The target is a cupredoxin domain-containing protein from Gemmatimonas sp.

Target sequence: MMRPRSANPILRSVVPVLVLAACASGDSGTSDNVVTNPAPTRPDTLDVFTPGNIFSPTSAEIRVGGTIRWRISESPDGRGHNVIFSGNAAGKPADIPIVKGVVVPRTFTRTGTFPYTCTIHPGMDGDVVVR

Starting minibinder: MSREEMEEFLRYLKQLYRYGLISEEEMYRQILSVADDFAKDPEVLRTFREVLTKYFGGEFKDLLEEYDRRFLQ

The two are predicted to dock like this:
Amino acid sequence: MMRPRSANPILRSVVPVLVLAACASGDSGTSDNVVTNPAPTRPDTLDVFTPGNIFSPTSAEIRVGGTIRWRISESPDGRGHNVIFSGNAAGKPADIPIVKGVVVPRTFTRTGTFPYTCTIHPGMDGDVVVR
Amino acid sequence: MSREEMEEFLRYLKQLYRYGLISEEEMYRQILSVADDFAKDPEVLRTFREVLTKYFGGEFKDLLEEYDRRFLQ
């Protein structure tokens, strides 16, 4: 059975988000206590979680000089995750070796797109966009 | 994935949605993908459903219905 069609029950939500970023953030910290995070566009610090075998968010955009904190969980198979950057772009940070149950920061000092993968789990990919 | 990690993840993911950094479709996709990664662990699936109710049950009932359909029978 083909199952790339994950979307039918939830598709009613396909609102283009570009302008909504401003509207959504206009909520002024209403649930408030957890406003430790986010600028609506290019934050100085952004967390990337590894629930299951995904990076969340999959594409993380930060400002030059910003920090990504990978919050690395134990994977479902118990092996953990690594973060292996590809390419040779200037400012590519060091890889993160396989770990679990830890938070690992990396600071990005150059603009660009820095793709990475977990080599433990096929298809577990992400990138950092630094602007 | 512990209950504490589930709560941290889901709170953060909902905030990304509220600030417009991910779409509702992407948020749903990530949640369902995580559940699929734990498809062989009914205790994790049940605990994750409880946490989903806590953070998503008021506004995102169609997600909870889809979750139940796929993973909890």

All structures and binding outcomes described here are computed predictions, not measurements.

For the first mutant, Glu5His with Leu16Glu, predicted binding is far lower than for the starting design. In that parent, binder Glu5 only grazes target Ser73, while binder Leu16 rests against target Pro57. The mutant cannot be placed reliably on the target. Putting a charge against a nonpolar proline ring is a plausible cost, though neither mutation is tested alone. The parent stays.

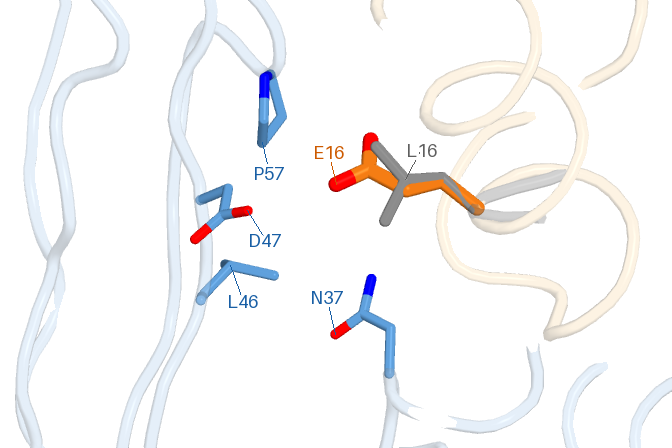
Leu16Glu overlaid on the parent's pose, with the old side chain gray, the new one orange, and target Leu46, Asp47 and Pro57 blue. These views use one predicted model apiece and draw its polar contacts as dashes; a bond that most other predictions lack is treated as absent in the text.

The predicted effect of Leu21Met with Ile22Met on binding is favorable. In this binder loop, Leu21 touches target Pro40 and Ile22 has no lasting partner. After the change the binder shifts, with its Met21 against target Pro43 and Leu46 and its Met22 against target Pro57. The longer, flexible side chains may reach these nonpolar surfaces more easily. Both mutations pass into the new parent.

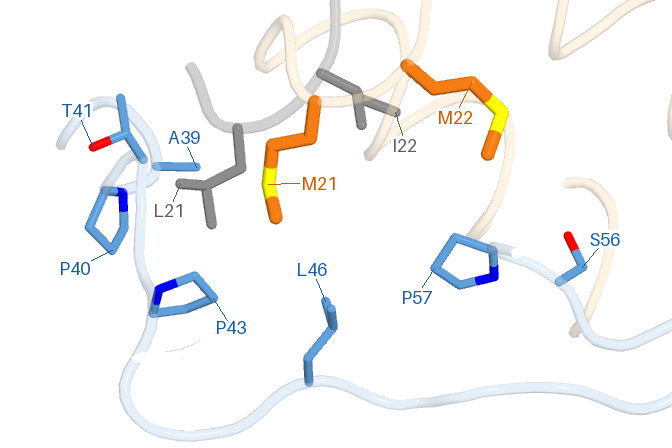
Leu21Met and Ile22Met with target Pro40, Pro43, Leu46 and Pro57.

Taken together, Tyr12Lys and Leu16Phe appear to strongly disfavor modelled binding. In the binder's first helix, Tyr12 lies against target Leu46, Asp47 and Phe49 and hydrogen-bonds to the Asp47 backbone, while Leu16 covers target Pro57. No dependable pose emerges for the mutant. Lysine lacks tyrosine's ring and hydroxyl, and phenylalanine may crowd the proline, so either could contribute. Both are discarded.

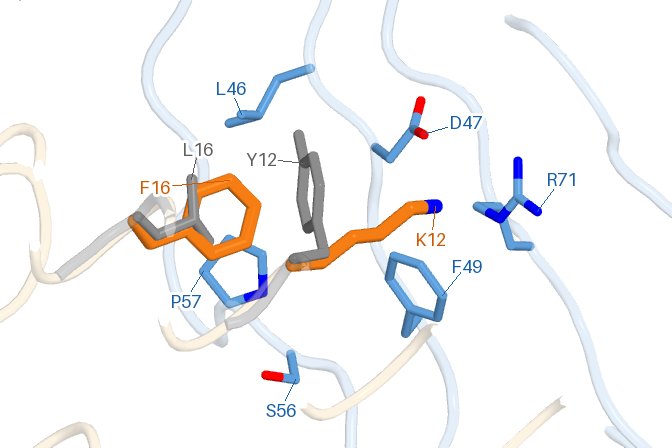
Tyr12Lys and Leu16Phe overlaid on the parent's pose, with target Leu46, Asp47, Phe49 and Pro57.

The mutant carrying Phe9Leu and Gln30Met is expected to bind much less tightly than the parent. Binder Phe9 sits against target Phe49, Pro51 and Ser56. Gln30, in the binder's second helix, touches target Ile54 and hydrogen-bonds to target Ser56 and Thr58. The mutant's placement is uncertain, but leucine offers less surface than an aromatic ring, and methionine is a poor hydrogen-bonding partner. Neither is kept.

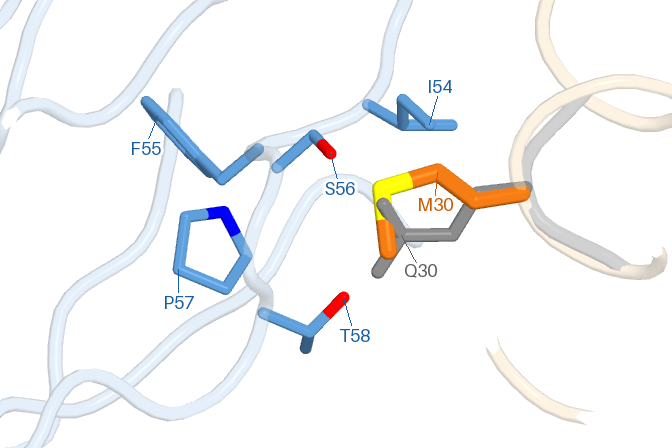
Gln30Met overlaid on the parent's pose, with target Ile54, Ser56 and Thr58.

Introducing Leu16Met leaves predicted affinity essentially unchanged. Methionine meets target Pro57 as leucine does, suggesting that either nonpolar side chain can serve here. The binder moves, and its Met22 loses target Pro57 while its Gln30 stops resting against target Ser56, at no evident net cost. The parent keeps Leu16.

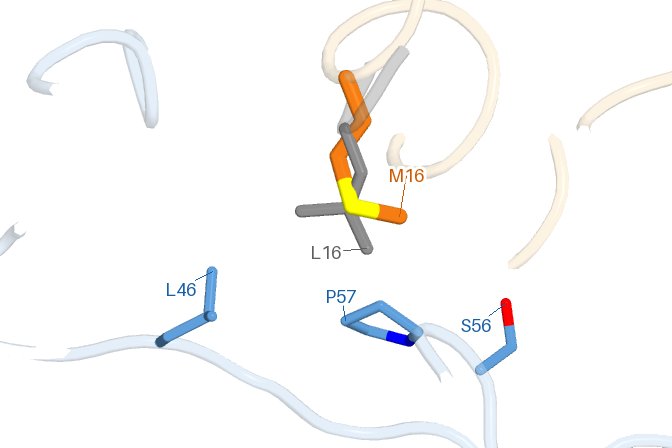
Leu16Met with target Leu46, Ser56 and Pro57.

Tyr12Lys with Asp37Ser, compared with the parent, is predicted to reduce affinity sharply. Both original residues hydrogen-bond to the target's backbone, binder Tyr12 at Asp47 and binder Asp37 at Asn53. Asp37 also leans on target Gly52 and Asn53. The mutant has no trustworthy pose to inspect, but a second large loss involving Lys12 casts suspicion on removing the tyrosine. The parent stands.

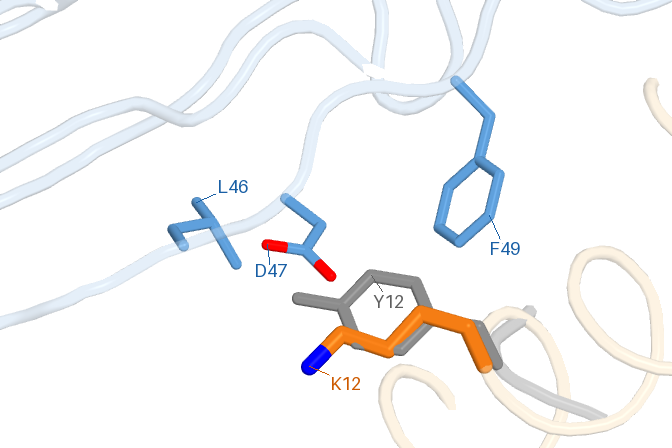
Tyr12Lys with target Leu46, Asp47 and Phe49.

For Arg18His, computed binding is steady. This position in the binder's first helix makes no persistent contact with the target as either residue, which may explain why the swap matters little even though the pose changes. Arg18 is retained.

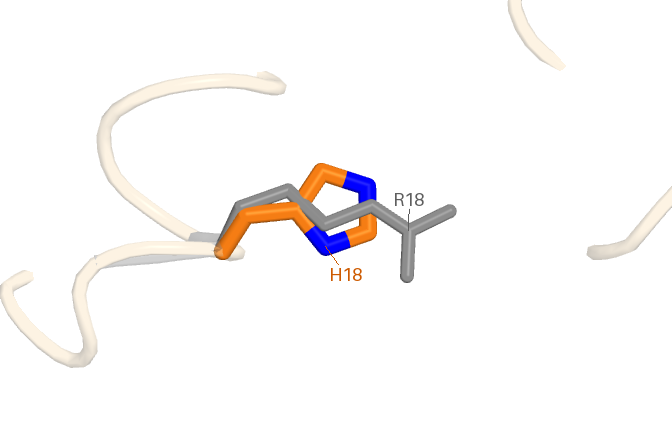
Arg18His, with the parent overlaid on the new pose and no target residue near enough to draw.

The modelled effect of Phe38Tyr on binding is favorable. Both rings, projecting from the binder's second helix, lie against target Gly52 and Pro76, and the pose adjusts. Tyrosine preserves the aromatic surface and adds a hydroxyl that may suit the polar backbone of these target loops, although no new contact at this stage accounts for the gain. This mutant becomes the parent.

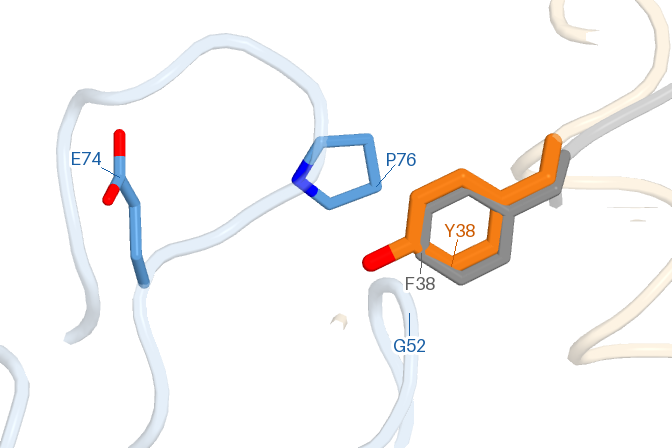
Phe38Tyr with target Gly52, Glu74 and Pro76.

As a pair, Met1Ile and Asp62Gly appear neutral for predicted binding. At the binder's N-terminus, isoleucine takes over methionine's contact with target Pro51. In its fourth helix, glycine gives up the salt bridge from Asp62 to target Arg5. The pose shifts and binder Glu5 gains a hydrogen bond to target Ser73, so the salt bridge may be either dispensable or compensated. The pair is not carried forward.

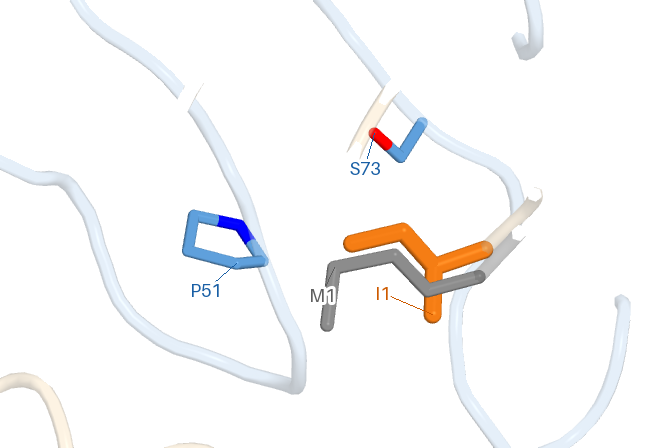
Met1Ile with target Pro51 and Ser73.

The Leu16Arg mutant is predicted to bind less tightly than the parent. Arginine loses leucine's contact with target Pro57 and finds no stable replacement. As the binder repositions, its Met22 also leaves Pro57, and its Tyr12 moves onto that proline, giving up both contact and hydrogen bond with target Asp47. This single mutation suggests that a long, charged side chain fits poorly here and unsettles its neighbors. Leu16 stays.

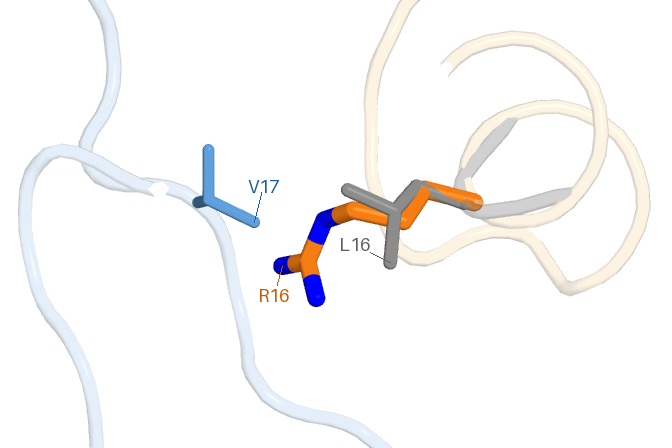
Leu16Arg, with the parent overlaid on the new pose and target Val17 drawn.

Introducing Glu26Leu and Glu59Trp leaves expected affinity about the same. Glu26, in the binder's second helix, only brushes target Thr58, and Glu59, in its third, has a backbone hydrogen bond with target Arg5. Neither replacement engages the target consistently in the shifted pose. Once again, a link to Arg5 seems to count for little. The parent is unchanged.

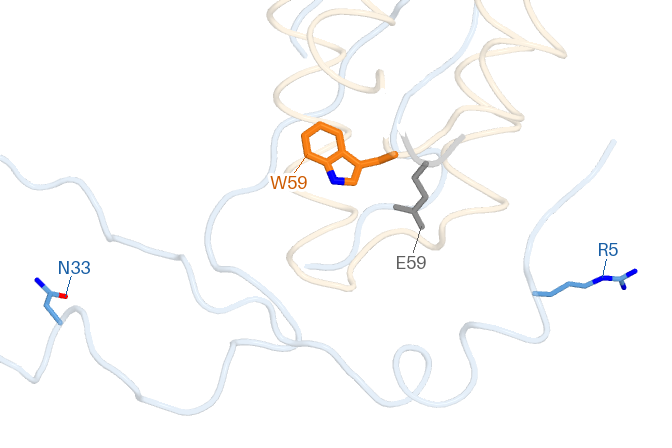
Glu59Trp with target Arg5 and Asn33.

Tyr12Lys with Leu13Val, compared with the parent, is predicted to reduce affinity greatly. Binder position 13 just skims target Ser56 as either residue. Binder Lys12 still touches target Phe49 in an altered pose, but lacks tyrosine's contact and backbone hydrogen bond with target Asp47. Although never tested alone, Tyr12Lys is common to three large losses, making it the likeliest cause. Both mutations are dropped.

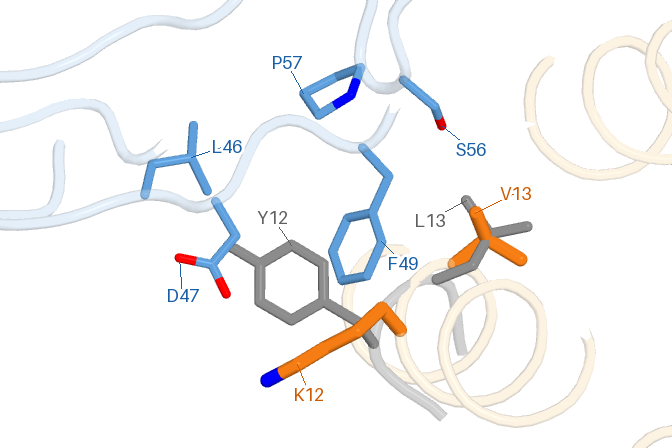
Tyr12Lys and Leu13Val with target Asp47, Phe49 and Ser56.

For Tyr19Leu with Asp37Ser, predicted binding holds level. Binder position 19 has no regular target partner before or after. Binder Ser37 no longer presses against target Asn53, yet keeps the hydrogen bond to its backbone and the contact with target Gly52. A shift also brings binder Ser33 against target Ile54. A small polar residue thus seems adequate at 37, further implicating Lys12 in the earlier pairing. Neither mutation is adopted.

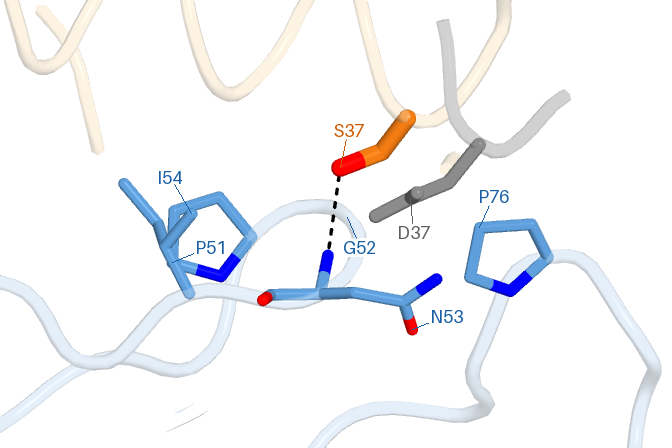
Asp37Ser with target Gly52, Asn53 and Ile54.

The computed effect of Gln30Glu with Val34Ser on binding is favorable. Binder Glu30 keeps glutamine's hydrogen bonds to target Ser56 and Thr58, adds one to the Thr58 backbone, and trades contact with target Ile54 for Pro57. A carboxylate accepts hydrogen bonds well from hydroxyls and backbone amides, which may explain the fit. Binder Ser34 touches target Pro51 and Ile54 as valine does.

The adjusted pose also lets binder Glu5 hydrogen-bond to target Ser73, binder Tyr12 reach target Leu46, and binder Ser33 meet target Ile54. The gain cannot be assigned to either mutation alone, and both enter the new parent.

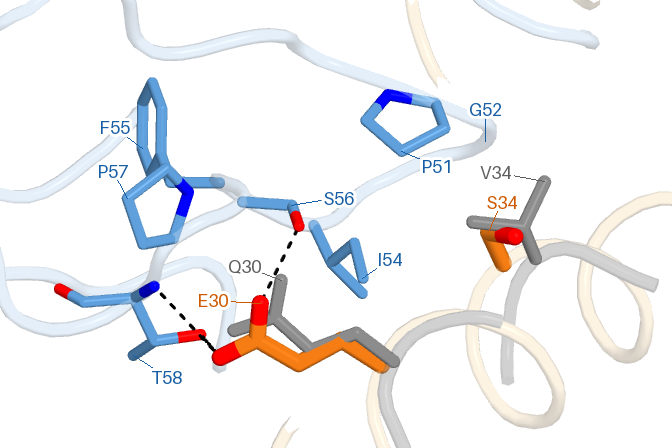
Gln30Glu and Val34Ser with target Pro51, Ile54, Ser56, Pro57 and Thr58.

In combination, Phe9Met and Glu30Asn appear to weaken predicted binding severely. Binder Met9 keeps phenylalanine's contacts with target Phe49 and Pro51 but misses Ser56. Binder Asn30 retains only a hydrogen bond to target Ser56, probably being too short to reach Pro57 and Thr58, and binder Ser34 loses target Ile54. Either mutation could be costly, and the parent is kept.

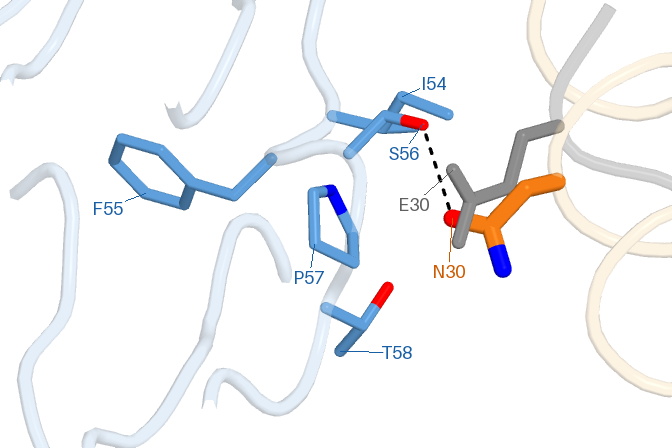
Glu30Asn with target Ser56, Pro57 and Thr58.

The Gln15Leu mutant is expected to bind far less tightly than the parent. Neither residue at this position in the binder's first helix holds a target contact, so local contacts do not explain the loss. The effect may be indirect: the pose changes, separating binder Glu5, Tyr12 and Tyr38 from target Ser73, Leu46 and Pro76, respectively. Gln15 is retained.

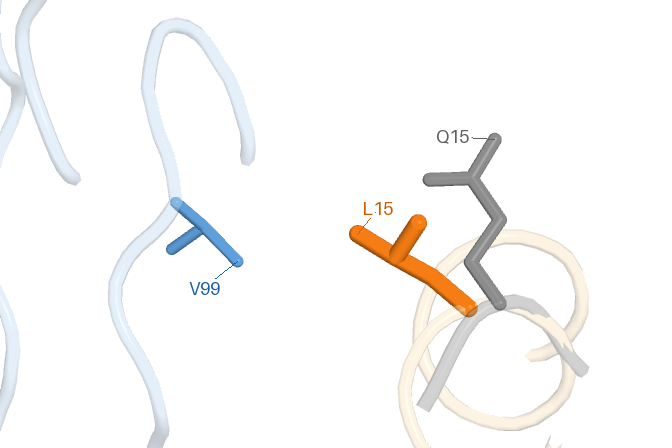
Gln15Leu, with the parent overlaid on the new pose and target Val99 drawn.

The best design carries Leu21Met, Ile22Met, Gln30Glu, Val34Ser and Phe38Tyr. It is predicted to bind far better than the starting design, and its interface is modelled with confidence.

Final sequence: MSREEMEEFLRYLKQLYRYGMMSEEEMYREILSSADDYAKDPEVLRTFREVLTKYFGGEFKDLLEEYDRRFLQ

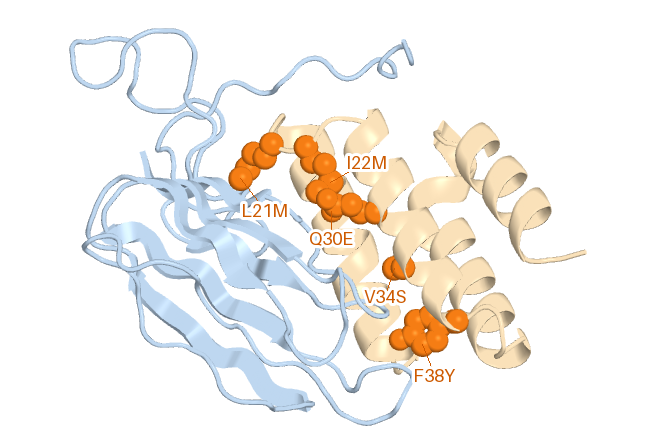
The whole final complex, with the target pale blue, the binder pale orange, and side chains that differ from the start as orange spheres.

The predictions favor a binder that covers the target from Leu46 to Thr58, matching nonpolar surfaces while hydrogen-bonding to exposed backbone. On the binder's first helix, this means Phe9 against target Phe49 and Pro51, Tyr12 against Phe49 and bonded to the target's Asp47 backbone, and leucine or methionine at 16 against target Pro57. Binder Glu5 adds a hydrogen bond to target Ser73, and binder Glu8, never varied, forms a salt bridge with target Arg71. The binder's loop methionines are favored as a pair, though only Met22 keeps a steady contact in the final model.

On the binder's second helix, the predictions favor Glu30, bonded to target Ser56 and Thr58, together with Ser34. Binder position 37 appears to accept aspartate or serine for bonding to the target's Asn53 backbone. Tyrosine is preferred at binder position 38, where in the final model it rests on target Gly52 and Pro76 and hydrogen-bonds to the Gly52 backbone.

The binder changes the predictions disfavor are lysine at 12, arginine and possibly glutamate at 16, and replacing Phe9 while putting methionine or asparagine at 30. They also disfavor leucine at 15, a reminder that a position without a target contact is not necessarily free to change.